Changing a Minibinder for a DUF1569 Domain-Containing Protein

The target is a DUF1569 domain-containing protein from Phycisphaerales; the sequence shown may be one domain of it.

Target sequence: MRMVNTKQAPRRELSFSSLGDLKAELDRLDAAHAAGNLEHTGNWQPAEIYDHLGKFWTCSLDGFPPGKLPLPLRLLGRFVFKRGAISGSQPPPGFKIPKGAEHFLPRDGVPYEQGAEALRSCIERVEKGDAYVPESPLFGKLTRDQWTTIHLGHSAMHLSFLDPKS

Starting binder, the first parent: MSKKEEKIAFLLIYLLVRKLLAGAEKRMKKSKKEGKKKKEKVEEELEELEQVEEIIQQFLPYYFGPNASEEDLEKILKKIEKAFFV

Computed backbone of the complex, before any changes:
Amino acid sequence: MRMVNTKQAPRRELSFSSLGDLKAELDRLDAAHAAGNLEHTGNWQPAEIYDHLGKFWTCSLDGFPPGKLPLPLRLLGRFVFKRGAISGSQPPPGFKIPKGAEHFLPRDGVPYEQGAEALRSCIERVEKGDAYVPESPLFGKLTRDQWTTIHLGHSAMHLSFLDPKS
Amino acid sequence: MSKKEEKIAFLLIYLLVRKLLAGAEKRMKKSKKEGKKKKEKVEEELEELEQVEEIIQQFLPYYFGPNASEEDLEKILKKIEKAFFV
């Protein structure tokens, strides 16, 4: 299988102001999938995108693996990246998951329905009032609203590689 | 924090990473004369720092544009180093 350079791959302009906006987009993607019209322009199938997003979201609710990121990376997170992330900026595409963070990689061959459920269940937990962990490994302390904003930006970036053709 | 302040923070952290890499490489040379466990610790440190530097390299275009030369970047880093580390 040929790898796509995701820094240059085509993708939609997408943004979410709320969990409701994200759910509405997931409904459109599900309908396109059911109709056989869901395509992707990056390296991950739809279910892999959903599974990756769900794994990160799950860690923010249930806890991250023990240990600290390297100090320079924590400094980058806190002093360079945090303000944009909590303001709704999307992370850049094409960021490689570093060694030691492989637990965020999607399961190989994950079925569509399992990927979709992994992501939707996290959204449901947040809507029911489950609390996020108080600290991000990269950004330090985050409020509930800041965590949700980060997830919405992260989701928008990854979902932008999906095309729900009509 | 302003976009300028983020850029300065980015550059200072890049300088820190470069100094940490240089120190780790020096300790790697020393570890060739020491036990296997100490050599493995330095190798792990180098690998982590190299991953951080790779991340920094991915973000350079966002602060300096896609066409910034390495020569231009080195001049900027020298100015920052002089201003902060005499």

The structures and the binding outcomes below are all computed by a structure prediction model, not measured, and real binding may differ.

Step 1. On the binder's helix 2, V52 packs against the target's P70, and F59 lies against the target's F81, P92 and F95. What happens with V52K + F59L, which puts a charged chain at the first position and a smaller greasy one at the second?

Prediction: The pair is predicted to weaken binding greatly, so the parent stays. The model finds no dependable placement for this variant, so no new contacts can be read for K52 or L59. A likely contributor is the positive charge of lysine, poorly suited to a spot where valine met a proline. The two replacements are not separated here.

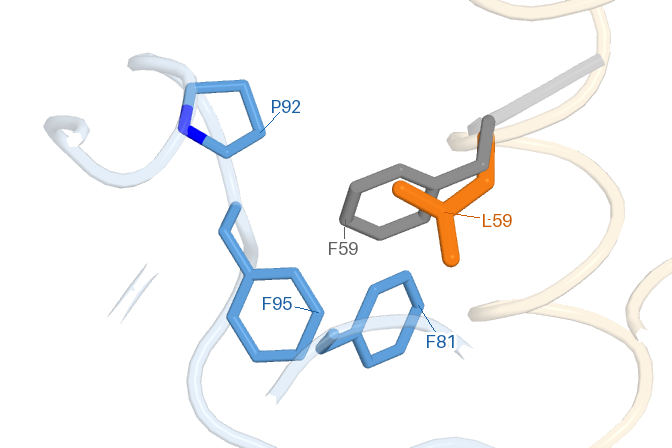
F59L laid onto the parent's pose, with the old side chain in gray, the new one in orange and the target's F81, P92 and F95 in blue. Each close-up shows one of several predicted models, with close polar atoms joined by dashes; the text counts only contacts that most of the models share.

Step 2. Three more helix 2 positions change together: E44F + E48Q + Q51S. In the parent, E44 has no lasting contact with the target, E48 sits on the target's P70, and Q51 rests on the target's K99. Does it help to trade two acids and a glutamine for an aromatic ring, a neutral amide and a small hydroxyl?

Prediction: This step is predicted to strengthen binding, and the triple variant becomes the parent. F44 now rests on the target's K99, Q48 touches both P70 and K99, and S51 meets P98 while its side chain hydrogen-bonds to the backbone of K99. An aromatic ring can sit favorably against a lysine's positive charge, which may be part of the gain, though the three replacements are not told apart.

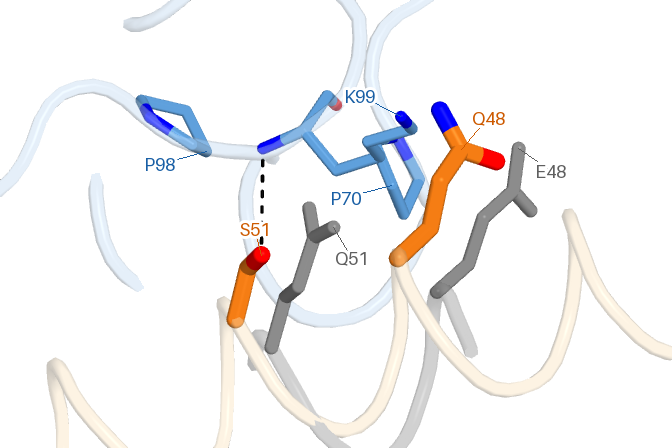
E48Q and Q51S beside the target's P70, P98 and K99.

Step 3. In the new parent, the binder's V52 touches the target's P70, P72 and L73. K75, on helix 3, touches nothing on the target. What does V52T + K75E do, with one replacement inside the interface and one outside it?

Prediction: Binding is predicted to weaken. T52 keeps P72 and L73 but loses P70, while the neighboring I55 gives up the target's F81 and picks up P98. E75 still makes no contact. Threonine is more polar than valine, which may suit the proline less well, but the contacts do not settle which replacement matters. The parent is unchanged.

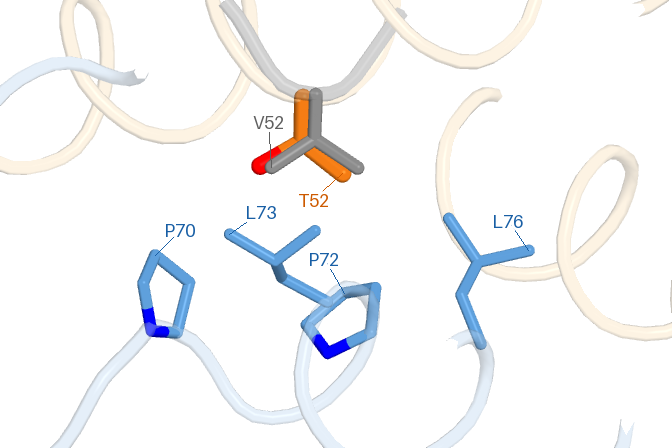
V52T near the target's P70, P72, L73 and L76.

Step 4. Now consider R18K + L60A + I76K, on helices 1, 2 and 3 of the binder. None of the three original side chains has a lasting contact with the target. Can changes away from the interface still be felt there?

Prediction: Hardly at all: binding is predicted to stay about the same, and the parent is kept. The new side chains make no target contacts either. Elsewhere, the binder's L16 comes to touch the target's P72, and Y62 touches P92, without a visible benefit. The likely reason for the small effect is simply that all three positions lie away from the target.

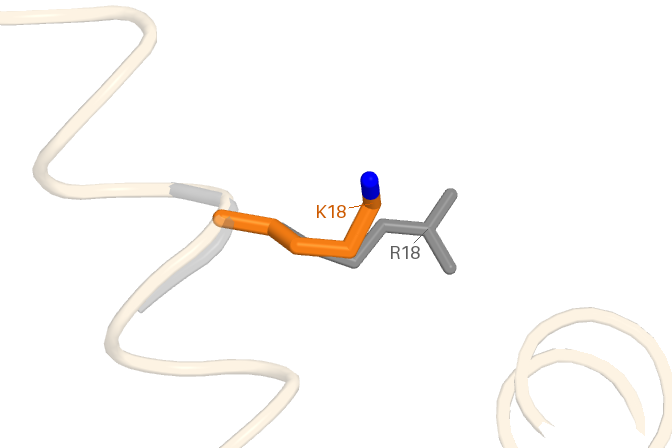
R18K on helix 1, with no target residue close enough to be drawn.

Step 5. The binder's V17, on helix 1, packs against the target's P72; L49, on helix 2, only grazes that same proline; F59 still covers the target's F81, P92 and F95. What follows from V17P + L49Y + F59Y?

Prediction: Binding is predicted to weaken greatly. The parent stays, and the model again offers no trustworthy placement from which to read new contacts. Proline fits poorly within a helix, so V17P may disturb the segment that presents helix 1 to the target. That is an inference, since the two added tyrosines could also contribute.

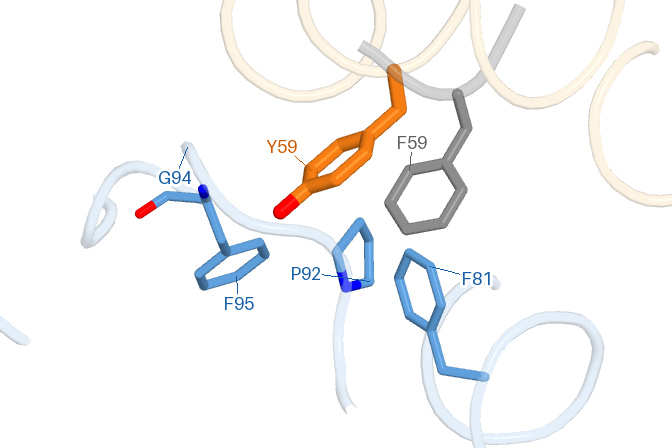
F59Y beside the target's F81, P92, G94 and F95.

Step 6. V52T returns with a different partner, F10L. In the parent, the binder's F10, on helix 1, packs against the target's L76 and V80, and V52 covers P70, P72 and L73. Does F10L + V52T change the balance?

Prediction: Binding is predicted to be about the same, so the parent remains. L10 keeps V80 but releases L76, and the binder's E6 now reaches V80. T52 again loses P70, this time without a clear penalty, so that loss alone does not account for step 3. Leucine is smaller than phenylalanine but still nonpolar, which probably lets it keep company with V80.

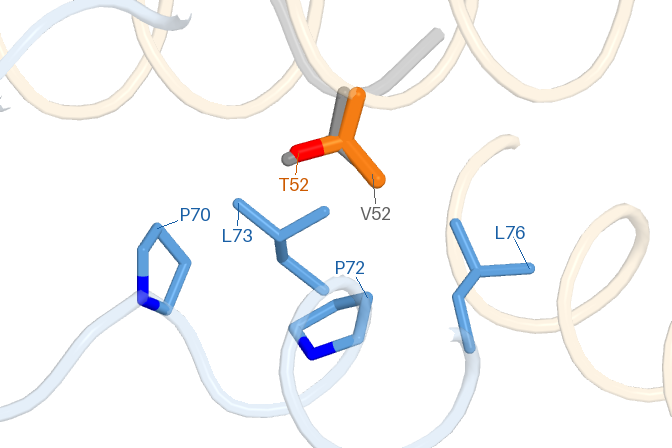
V52T, again near the target's P70, P72, L73 and L76.

Step 7. F10L is tried once more, now with F59A. F10 touches the target's L76 and V80; F59 touches F81, P92 and F95. Would shrinking two aromatic side chains open holes, or can the interface adapt?

Prediction: The pair is predicted to strengthen binding, and it becomes the parent, joining the replacements from step 2. L10 keeps V80, and A59 keeps F81 and F95 while giving up P92. The binder's E6 now touches V80 and R83 and forms a salt bridge with R83; S51 adds a contact with K96. The attraction between E6 and R83, which carry opposite charges, may help. The gain belongs to the pair, as neither replacement is tested alone.

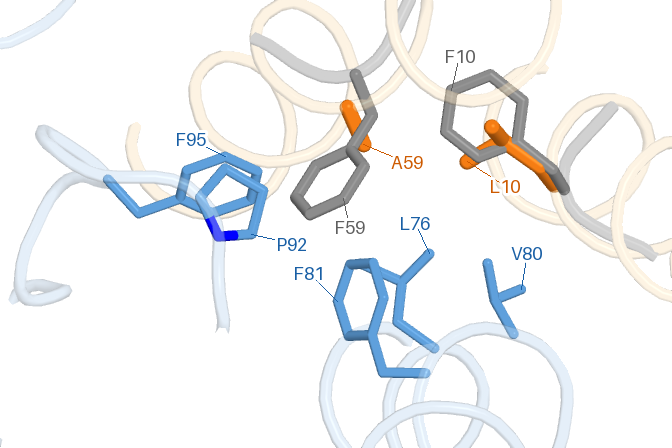
F59A and F10L among the target's L76, V80, F81, P92 and F95.

Step 8. In this parent, the binder's E6 holds its salt bridge with the target's R83, A9 packs against F79, and Q48 touches P70 and K99. What does E6Q + A9G + Q48N do, removing a charge and trimming two side chains?

Prediction: Binding is predicted to weaken greatly, and the parent stays. Q6 hydrogen-bonds to the backbone of the target's V80 but no longer engages R83. G9 only grazes V80, and N48 keeps P70 without K99. Contacts from the binder's F44 and E47 to K99 also vanish, as does L20 on P72. Glutamine has no charge to pair with R83, a likely part of the loss among three mixed effects.

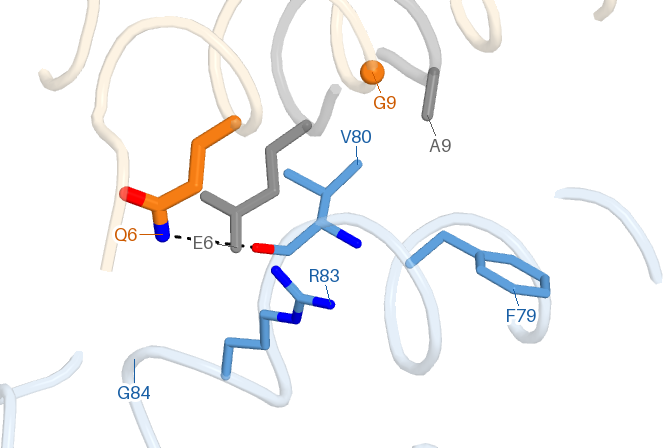
E6Q and A9G near the target's F79, V80, R83 and G84.

Step 9. V52 now touches the target's P72 and L73. L77, on the binder's helix 3, touches no target residue. How does V52T + L77A fare in this parent?

Prediction: Binding is predicted to remain about the same, and the parent is retained. T52 keeps both P72 and L73, and A77 stays clear of the target. S51 exchanges its contacts with K96 and P98 for one with K99. Valine and threonine are close in size, which probably explains why the local contacts survive.

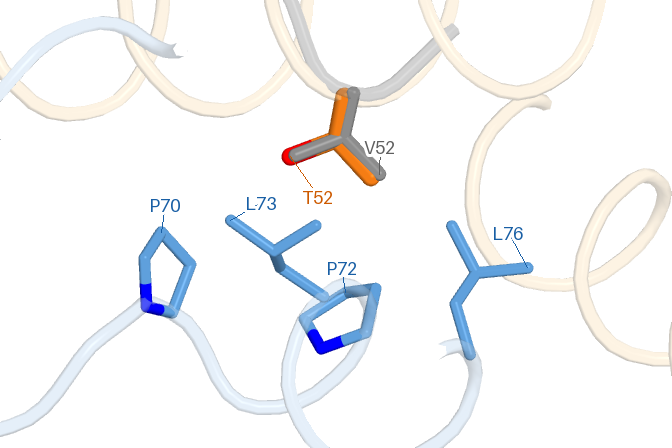
V52T in the later parent, near the target's P70, P72, L73 and L76.

Step 10. Three helix 2 positions are next: L49F + Q58E + Y62P. L49 grazes the target's P72. Q58 packs against K7 and F95, and its side chain hydrogen-bonds to the backbones of G94 and K96. Y62 packs against P92 and F95. Could a new charge near K7 pay for the other changes?

Prediction: Apparently not: binding is predicted to weaken, and the parent stays. E58 does form a salt bridge with the target's K7, but the hydrogen bonds to G94 and K96 are gone. F49 has no lasting contact, and P62 has none either. Losing the aromatic ring of Y62 from P92 and F95 is a likely cost, although the three effects are mixed.

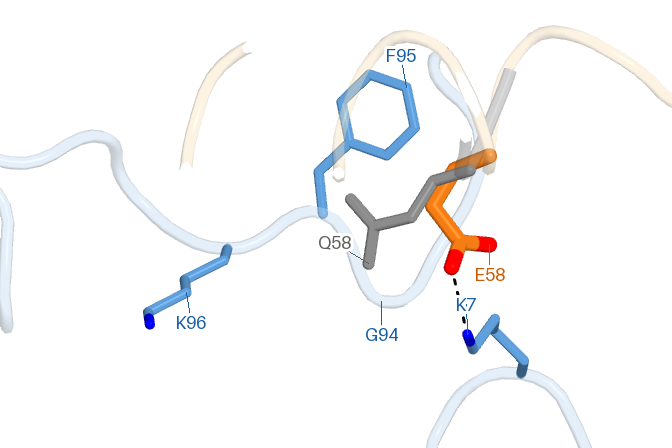
Q58E beside the target's K7, G94, F95 and K96.

Step 11. S2, in the binder's opening loop, grazes the target's R83; Q48 touches P70 and K99; V52 touches P72 and L73. What happens with S2D + Q48E + V52W, which adds two acids and one very large ring?

Prediction: Binding is predicted to weaken greatly, leaving the parent in place. W52 touches P70 but loses P72 and L73, and E48 has no lasting contact. D2 still only grazes R83, while the binder's E5 gains a salt bridge to it. M1 loses both F79 and its own backbone's hydrogen bond to R83. Tryptophan is far larger than valine and may not fit the same space, though the blame is shared among three replacements.

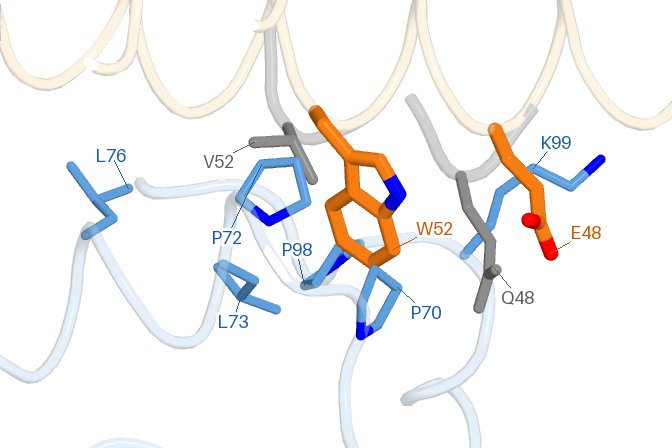
V52W and Q48E around the target's P70, P72, L73, L76, P98 and K99.

Step 12. A24, on helix 1, and K39, on helix 2, both lack lasting target contacts. Does A24V + K39E matter, given that one adds bulk and the other reverses a charge?

Prediction: Binding is predicted to be about the same, and the parent stays. V24 and E39 remain clear of the target, which probably explains the small effect. The binder's E6 does lose its packing against R83, yet no clear penalty appears.

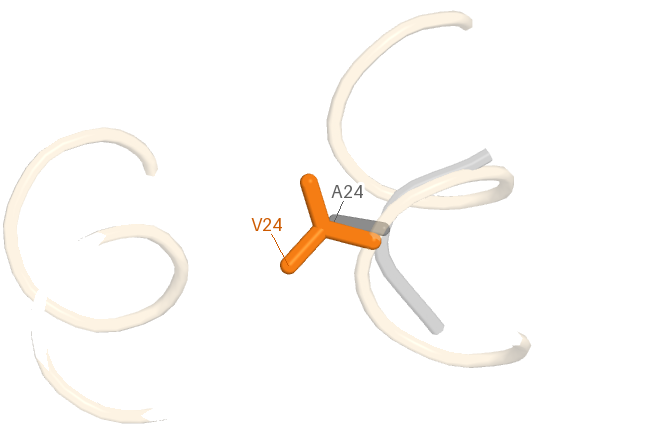
A24V on helix 1, with no target residue close enough to be drawn.

Step 13. V17 packs against the target's P72, F44 rests on K99, and I55 touches F81, F95 and P98. Will V17I + F44L + I55M, all nonpolar for nonpolar, preserve the interface?

Prediction: Not fully: binding is predicted to weaken, and the parent remains. I17 keeps P72, and M55 even adds L73 and L76 to its earlier partners. L44, however, loses K99. The binder's I13 also leaves P72, and Q58 loses its hydrogen bond to the backbone of K96. Leucine lacks the aromatic face that phenylalanine can offer a lysine, a plausible cause but not an isolated one.

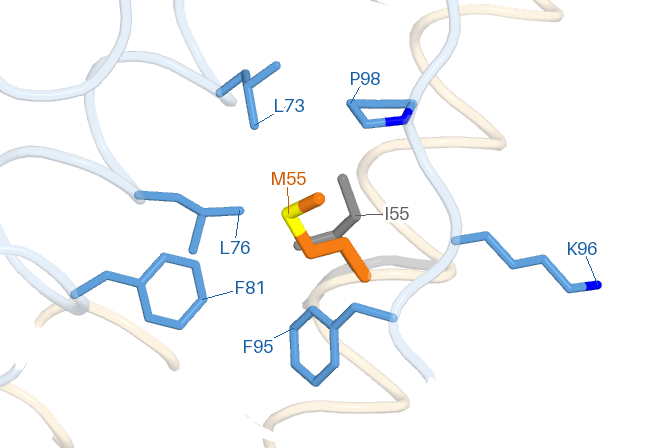
I55M near the target's L73, L76, F81, F95, K96 and P98.

Step 14. K3, on helix 1, grazes the target's R83. Q48 touches P70 and K99. Y63 packs against V80 and hydrogen-bonds to its backbone. What does K3W + Q48I + Y63K do?

Prediction: Binding is predicted to weaken, so the parent stays. I48 keeps both partners, and W3 still only grazes R83. K63 keeps the hydrogen bond but loses the packing against V80, probably because it has no aromatic ring to lay there. V52 also loses P72, and I55 loses F81. Which replacement costs most is unclear.

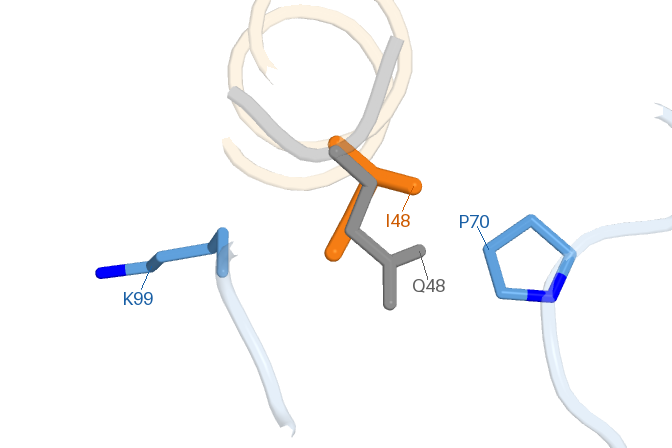
Q48I beside the target's P70 and K99.

Step 15. L20, on helix 1, packs against the target's P72; I55 touches F81, F95 and P98. Are larger aromatic side chains welcome here, as L20F + I55Y?

Prediction: The pair is predicted to weaken binding, and the parent is kept. F20 holds P72, but Y55 loses P98 while keeping F81 and F95. S51 releases K96, and Q58 loses its hydrogen bond to the backbone of G94. Tyrosine is bulkier and more polar than isoleucine, which may disturb this neighborhood, though L20F could share the cost.

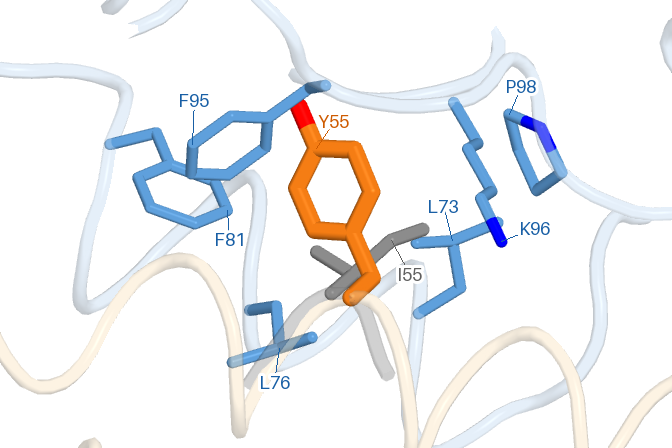
I55Y near the target's L73, L76, F81, F95, K96 and P98.

The best design overall is the parent set at step 7, carrying E44F + E48Q + Q51S + F10L + F59A. It is predicted to strengthen binding relative to the start.

Final binder: MSKKEEKIALLLIYLLVRKLLAGAEKRMKKSKKEGKKKKEKVEFELEQLESVEEIIQQALPYYFGPNASEEDLEKILKKIEKAFFV

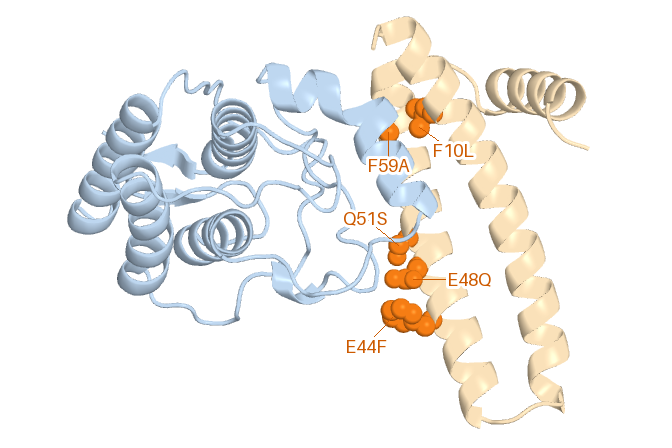
The whole final complex, with the target in pale blue, the binder in pale orange and the side chains that differ from the start as orange spheres.

What does this target want from a binder? The predictions favor two helices with mostly nonpolar side chains facing the target's P72, L73, L76, F79 and V80. On helix 1, L10, I13, V17 and L20 fill that role. Proline at 17 is best avoided, and even the mild V17I and L20F appear only in weaker combinations. E6 should probably stay acidic to meet R83.

On helix 2, position 52 favors something small: valine, with threonine often tolerated, while lysine and tryptophan appear only in strongly weakened combinations. I55 is worth keeping against F81, F95 and P98. Position 59 accepts alanine when paired with F10L, so a large ring is not essential there. Y62 and Y63 offer aromatic faces to P92, F95 and V80, and Q58 can hydrogen-bond to the backbones of G94 and K96.

Around K99, the predictions favor F44, Q48 and S51 together, beside the acidic E47, whose salt bridge to K99 is present from the start. E54 plays a similar part for K96. Positions clear of the target, such as 18, 24, 39, 60, 76 and 77, look freer to vary. Because replacements were tested in groups, these preferences are leads for single-residue tests, not settled rules.